# Design review: a nanobody against profilin

The target was profilin from jawed vertebrates, a small actin-binding protein. The modelled site lay mainly on its N-terminal and C-terminal helices, with neighbouring strands and loops at the edge.

Target sequence: MSWQSYVDNLMADGSCQDAAIVGYTDAKYVWASSEGGTFSGITADEIDVIVGKDREAFFTNGLTLGKKKCSVIRDSLPLDGDWTMDIRTKSQGGEPTYNVSVGRAGKVLVLVMGKEGTHGGQLNKKAFSMAEYLRRAGY

Starting nanobody (VHH) sequence: EVQLVESGGGLVQPGRSLTLSCAASGSIDSDTIMGWYRQAPGKQRELVAAIWGSLSIYADSVKGRFTISRDNAKNSIYLQMNSLRPEDTALYYCARYKVRRGERYYWGQGTQVTVSS

Predicted structure:
């Protein structure tokens, strides 16, 4: 089973414009992502911000995903039983903003970006569910 | 409440095959993950294979030899175990949980697989 099949599964219901599986321990890079999407450009430094011990600075300064500037809406990534983080892209040049959710497994992060108007709660559930599956499978 | 009943274990010679079955008392829906775990004497319980919808995942030690499948009409999953080795000897447990917050694992009682000449 390739990691691309997990990305394809996340994309299958049409609610998402981008999805990715990203390592955050020893294999700290994008394992699979949607072709041509923003998440393919995620860097190790960006991963470090997401999983880092500083859980405050990104509320003030934002963060980036594949160089796309984002605001952090809610951080429960360290919270056992939740393991999710909700993010929203910032508009640049009048483009729409999009909701993003991150789910944390043991070795990987699951990221999903919604299409315009996709509700953040729907994305949070999607990220959580895939991350829980991968966590239970040892990832 | 969910009950899981495993069957199909036994004593087999190396290189032979077995099929394990697990019947669940509740329905298998799109939110349900089911899987097989095993525990050998003196070792921790480890994942063998799990299935969620069309996605399956396998431990490296069994890839290419074992296949997990499901039959939603019978609320059952199966583990086809080919090319069995002595290292596969273990108590095999069926497991079930939902991809929802607060959901716990349900475990069967296990079925013994012994691979010996």
């Amino acid at each position: 089973m390739s990691w691309q099949s997990y990305v394809d599964n996340l994309m299958a219901d049409g609610s998402c414009q981008d999805a990715a599986i990203v390592g955050y321990t020893d294999a700290k890079y994008v394992w699979a992502s949607s072709e041509g999407g923003t998440f393919s450009g995620i860097t190790a430094d960006e991963i470090d911000v997401i999983v880092g011990k500083d859980r405050e600075a990104f509320f003030t300064n934002g963060l980036t995903l594949g160089k796309k500037k984002c605001s952090v809406i809610r951080d429960s990534l360290p919270l056992d039983g939740d393991w999710t983080m909700d993010i929203r892209t910032k508009s640049q040049g009048g483009e729409p903003t999009y909701n993003v959710s991150v789910g944390r497994a043991g070795k990987v992060l699951v990221l999903v970006m919604g299409k315009e108007g996709t509700h953040g709660g729907q994305l949070n559930k999607k990220a959580f569910s895939m991350a829980e599956y991968l966590r239970r499978a040892g990832y | 409440e969910v009950q899981l009943v495993e069957s199909g274990g036994g004593l087999v010679q190396p290189g032979r095959s077995l099929t394990l079955s697990c019947a669940a008392s509740g329905s298998i829906d799109s939110d349900t993950i089911m899987g097989w775990y095993r525990q050998a004497p003196g070792k921790q319980r480890e994942l063998v294979a799990a299935i969620w919808g069309s996605l399956s995942i396998y431990a490296d030690s069994v890839k290419g030899r074992f296949t997990i499948s499901r039959d939603n009409a019978k609320n059952s999953i199966y583990l086809q175990m080919n090319s069995l080795r002595p290292e596969d000897t273990a108590l095999y447990y069926c497991a079930r949980y939902k991809v929802r917050r607060g959901e716990r694992y349900y475990w069967g009682q296990g079925t013994q697989v012994t691979v010996s000449s």

Numbering runs sequentially along each chain and follows no antibody scheme. Nothing here was measured: the structures and effects on binding were all computed, and are best read as informed guesses. Each trial was made from the baseline, the best design up to that point, and compared with it.

## Trial 1: G53Q and S54D

In the binder's CDR2, G53 had no consistent contact, while S54 only grazed target M1 and N9. With G53Q and S54D in place, the binder was predicted to bind far better, and this became the baseline.

Both new residues hydrogen-bonded to target N9. Binder I57 shifted from target Y139 to Y6, and binder V99 lost its backbone hydrogen bond to target S129. Giving the N9 amide polar partners probably helped, though neither change was tested alone.

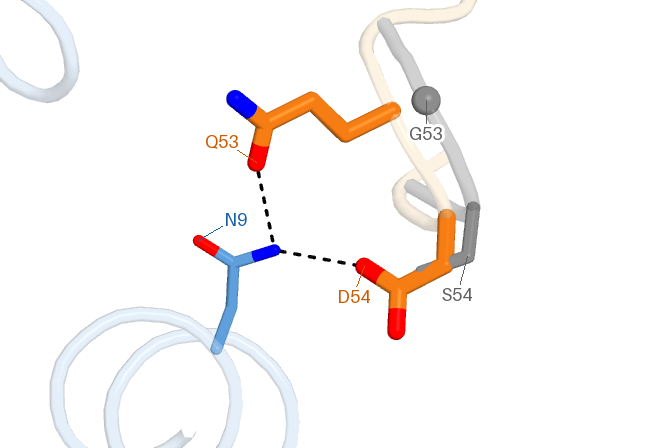
G53Q and S54D beside target N9, with old side chains in gray, new ones in orange and target residues in blue. The close-ups each come from a single predicted structure, whose polar contacts are dashed; the text counts only contacts that most of the models share.

## Trial 2: R101V

R101 in CDR3 formed a salt bridge with target D82, hydrogen-bonded to N124 and lay against F128. For the R101V variant, predicted binding deteriorated, and the baseline stood.

Valine rested on target G81 and F128 without the polar contacts. Either their loss or a poor fit of the β-branched side chain could have been responsible.

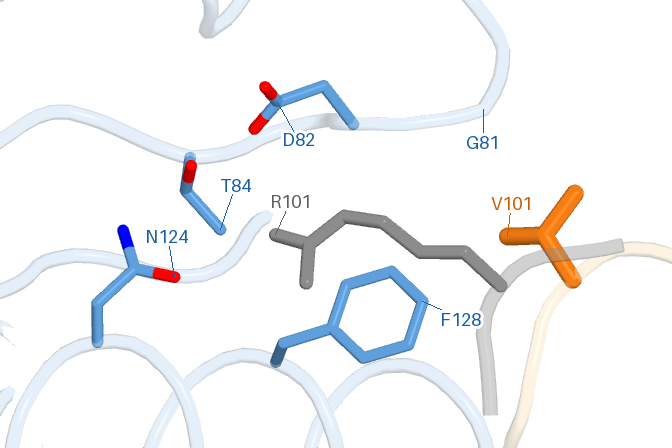
R101V among target G81, D82, T84, N124 and F128.

## Trial 3: I57A and R101S

I57 in CDR2 sat against target Y6, Y133 and A137, while binder R101 reached target D82, N124 and F128. Set against the baseline, the variant with I57A and R101S was a weaker binder in the prediction and was dropped.

A57 made only a backbone hydrogen bond to target Y133, S101 found no lasting partner, and binder Y105 left target R136. Lost hydrophobic packing at position 57 was a plausible cost, but it could not be separated from R101S.

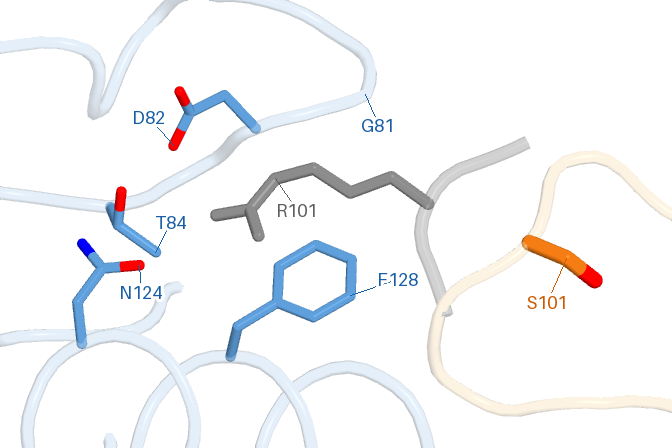
R101S with target G81, D82, T84, N124 and F128.

## Trial 4: L55I and R101G

L55 in CDR2 spanned both helices, touching target S5, Y6, N9, M130 and Y133, with a backbone hydrogen bond to the last. Binder R101 still engaged target D82, N124 and F128. Under L55I and R101G, computed binding was far worse, so neither was kept.

The binder could not be placed reliably, leaving no contacts to interpret. Altered branching at position 55, a more flexible CDR3, or both may have been to blame.

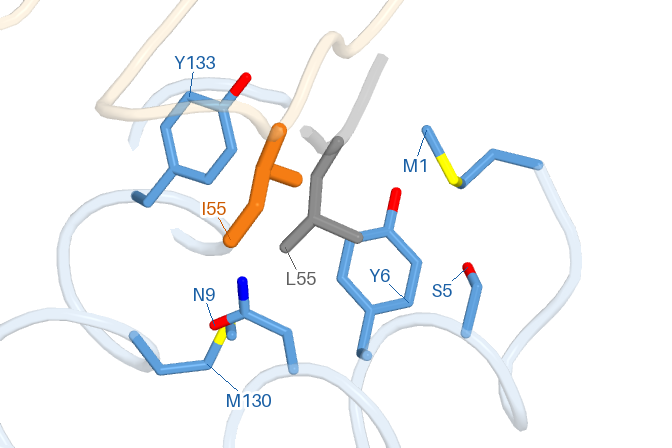
L55I with target M1, S5, Y6, N9, M130 and Y133.

## Trial 5: Y105V

Y105 in CDR3 leaned on target R136. The Y105V variant's modelled grip was about as tight as before, and the baseline kept tyrosine.

Valine only brushed R136, suggesting that the ring's contact had contributed little.

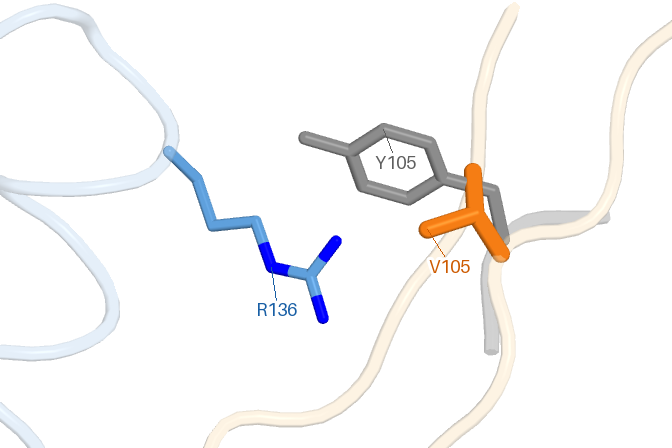
Y105V next to target R136.

## Trial 6: E103S

E103 in CDR3 made a backbone hydrogen bond to target R136. E103S was expected to raise affinity and was carried forward.

Serine preserved that bond, and binder V99 regained its backbone hydrogen bond to target S129. Removing a long, charged side chain may have let the loop settle better against the helix.

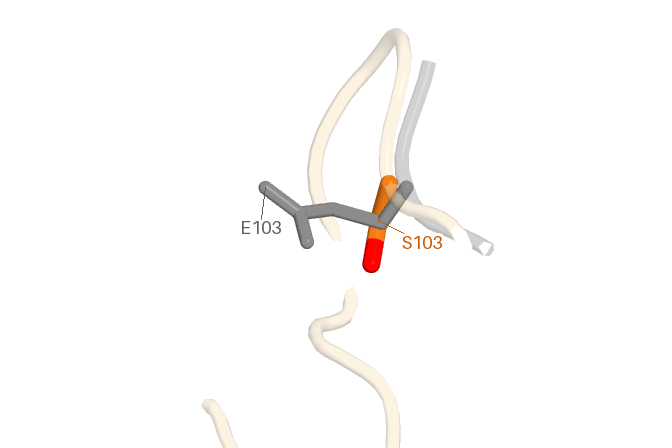
E103S, with no target residue near enough to be drawn.

## Trial 7: I33V

I33 in CDR1 touched the side of target Y133. With I33V in place, the binder bound better in the model, and the change joined the baseline.

Valine still touched Y133, which gained contact with binder V99 and lost its packing with binder L55. A side chain shorter by one carbon perhaps let the binder seat more comfortably around this tyrosine.

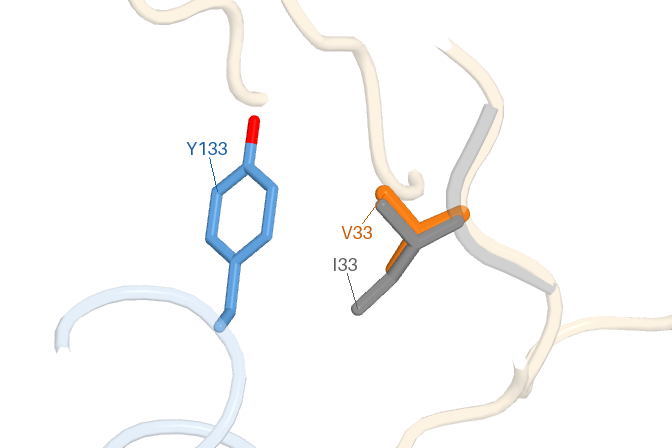
I33V against target Y133.

## Trial 8: V33F

The newly adopted V33, in contact with target Y133, was changed to phenylalanine. For the V33F variant, predicted binding deteriorated sharply, and valine stayed.

F33 also touched Y133. Binder L55 returned to that ring and binder V99 reached target E132, but S103 lost its backbone hydrogen bond to target R136. Valine, isoleucine and phenylalanine thus fared progressively worse with size, which suggested limited room.

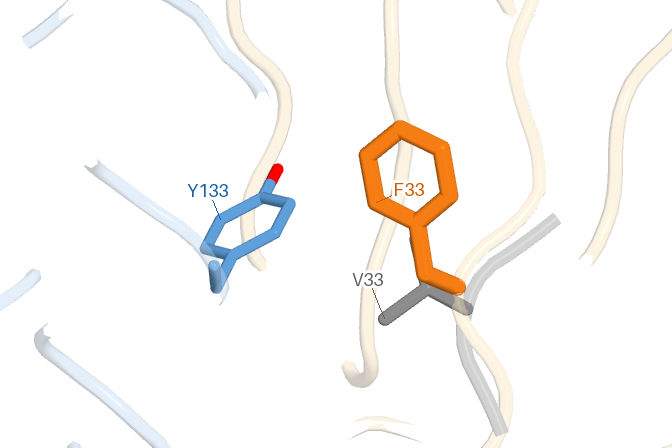
V33F against target Y133.

## Trial 9: V99A and S103N

In CDR3, V99 lay against target S129 and Y133 and made a backbone hydrogen bond to S129; S103 made one to target R136. Compared with the baseline, the variant with V99A and S103N was a weaker predicted binder and was set aside.

The backbone bonds and the S129 packing survived, but A99 no longer reached Y133. That lost nonpolar contact was a likely cause, although a cost from asparagine could not be excluded.

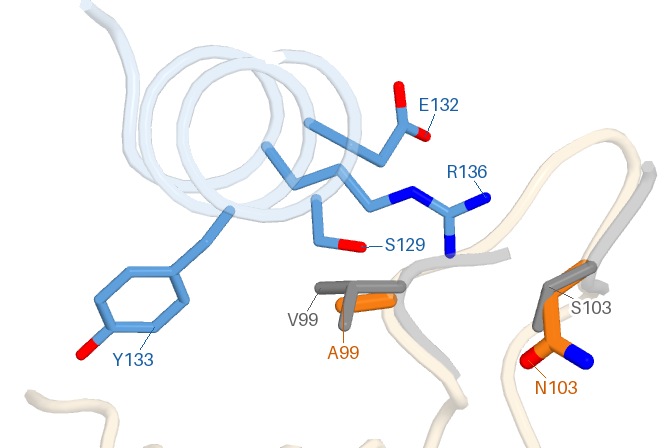
V99A and S103N alongside target S129, E132, Y133 and R136.

## Trial 10: Y97E

Y97 in CDR3 rested against target R136. Under Y97E, modelled binding was far worse, and the change was discarded.

No dependable binding arrangement emerged, even though glutamate can pair with arginine. The aromatic ring may have offered R136 a broad surface, or supported CDR3, in a way a carboxylate could not.

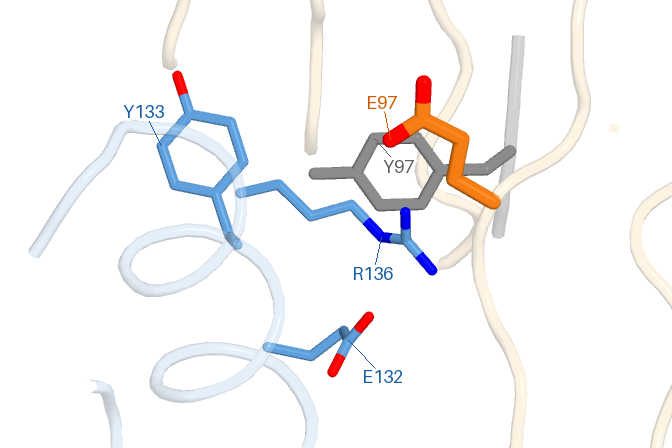
Y97E near target E132, Y133 and R136.

## Trial 11: W52V

W52 in CDR2 covered target S129, M130 and Y133. The W52V variant's predicted grip was far looser than before, so tryptophan remained.

The binder's position on the target became uncertain. Valine was presumably too small to replace the flat indole surface along the helix.

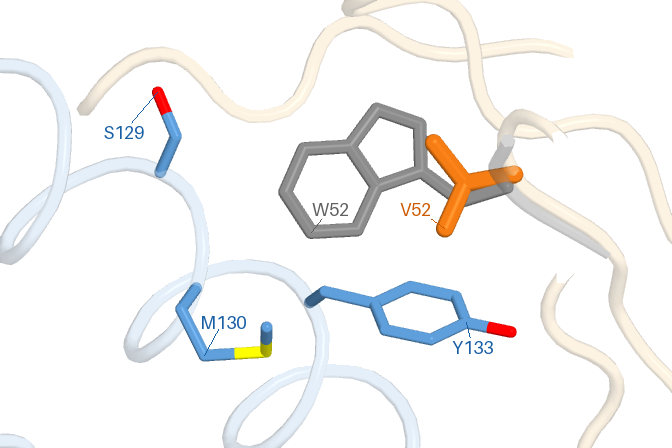
W52V laid onto the earlier design's pose, with target S129, M130 and Y133.

## Trial 12: S103G

S103 in CDR3 met target R136 through a backbone hydrogen bond. S103G was expected to leave affinity roughly intact, and the baseline retained serine.

Glycine made the same bond. This suggested that the earlier gain here came from removing glutamate rather than adding a hydroxyl.

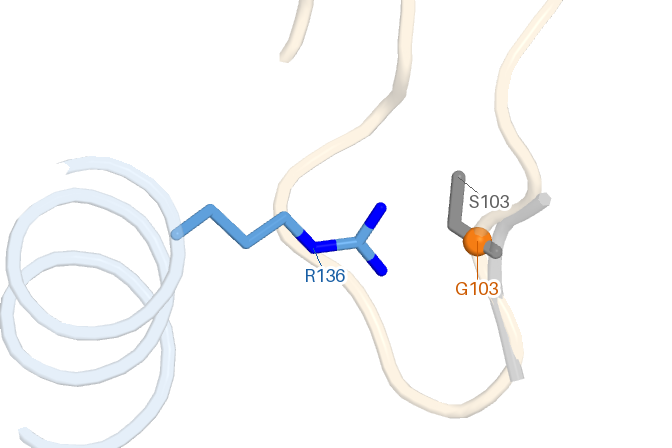
S103G beside target R136.

## Trial 13: W52M and L55I

In CDR2, W52 lay over target S129, M130 and Y133. Binder L55 touched target S5, Y6, N9 and M130, with a backbone hydrogen bond to Y133. With W52M and L55I in place, the binder was predicted to bind far worse, and both were dropped.

M52 touched Y133 and made a backbone hydrogen bond to it, but missed S129 and M130. I55 kept leucine's contacts and added packing against Y133. Hydrogen bonds from binder D54 to target N9 and from binder R101 to target T84 disappeared. Loss of the indole was a plausible cause, given W52V, but L55I was never tested alone and may have contributed.

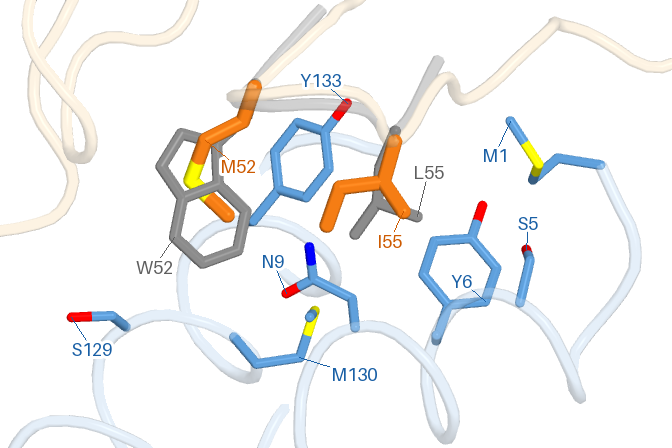
W52M and L55I among target M1, S5, Y6, N9, S129, M130 and Y133.

## Trial 14: Q53K and D54N

Q53 and D54 in CDR2 each hydrogen-bonded to target N9. For the variant with Q53K and D54N, computed binding persisted essentially unchanged, and the baseline stood.

N54 kept its bond, K53 only skimmed N9, and binder R101 lost its bond to target T84. A neutral hydrogen-bonding partner at position 54 apparently sufficed in this pairing.

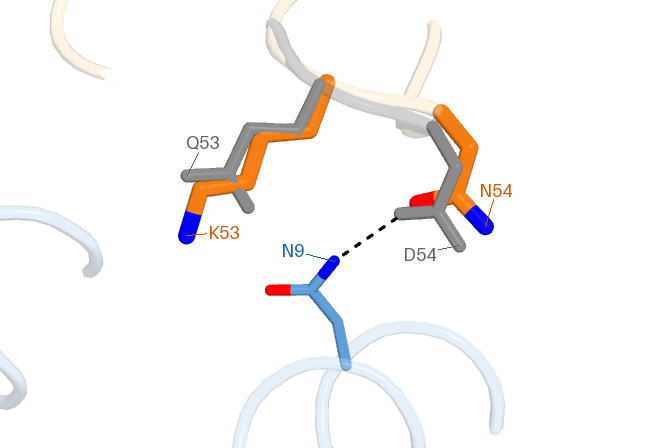
Q53K and D54N beside target N9.

## Trial 15: R101A

In the baseline, R101 of CDR3 formed a salt bridge with target D82, hydrogen-bonded to T84 and N124, and touched F128. It also sat near the positive charge of target R74. Set against the baseline, R101A was predicted to be a roughly equivalent binder and was not adopted.

Alanine made only glancing contact with target G81 and F128. Arginine's attractions may have been offset by repulsion from R74 and the cost of shedding water. Valine's earlier penalty therefore more plausibly reflected its shape, although it was tested on a different baseline.

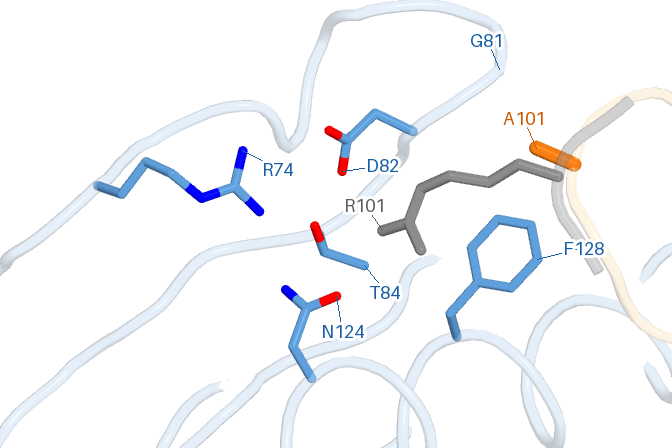
R101A with target R74, G81, D82, T84, N124 and F128.

## Trial 16: S56Y

S56 in CDR2 lay just within reach of target M1, Y6 and Y133. Under S56Y, predicted binding was largely unaffected, and serine stayed.

Tyrosine rested on target M1 and made a backbone hydrogen bond to Y6, while binder L55 also reached M1. Contacts with a probably mobile chain end may have been worth little.

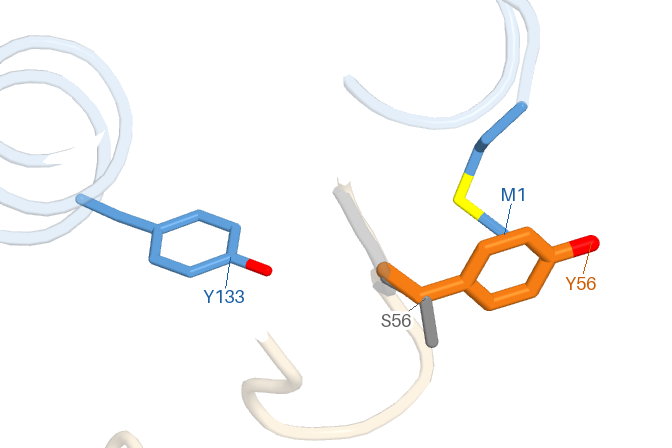
S56Y near target M1 and Y133.

## The design with I33V, G53Q, S54D and E103S

The best design overall came from trial 7. It was predicted to bind far better than the start, and its interface was modelled with confidence.

Final sequence: EVQLVESGGGLVQPGRSLTLSCAASGSIDSDTVMGWYRQAPGKQRELVAAIWQDLSIYADSVKGRFTISRDNAKNSIYLQMNSLRPEDTALYYCARYKVRRGSRYYWGQGTQVTVSS

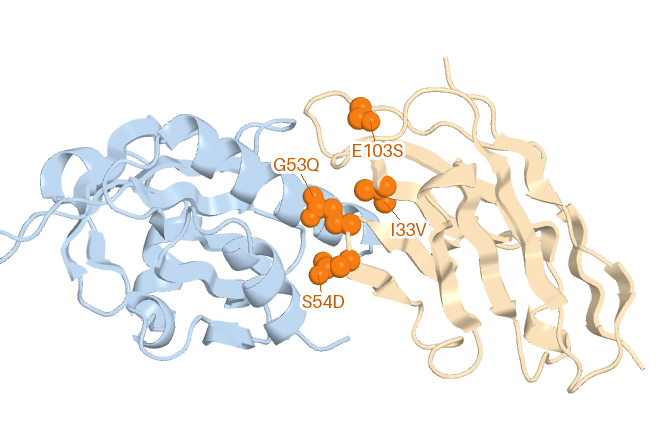
The whole final complex, with profilin in pale blue, the binder in pale orange and side chains that differ from the start as orange spheres.

## What profilin wanted from a binder

The predictions favored close hydrophobic packing around target Y133, with aromatic side chains at binder W52, over target S129, M130 and Y133, and at binder Y97, against target R136. Position 33 did best with the small valine. Binder L55, I57 and V99 completed this surface and looked worth keeping, though each was changed only alongside another residue.

At the edges, the predictions favored polar residues at binder positions 53 and 54, with a hydrogen bond to target N9, and serine or glycine at position 103. Binder R101A, Y105V and S56Y were tolerated without benefit.

The changes to avoid, by these predictions, were a bulky residue at binder position 33, a smaller one at 52, glutamate at 97 or 103, and valine at 101. Fit around the target's C-terminal helix appeared to matter more than extra contacts at the rim.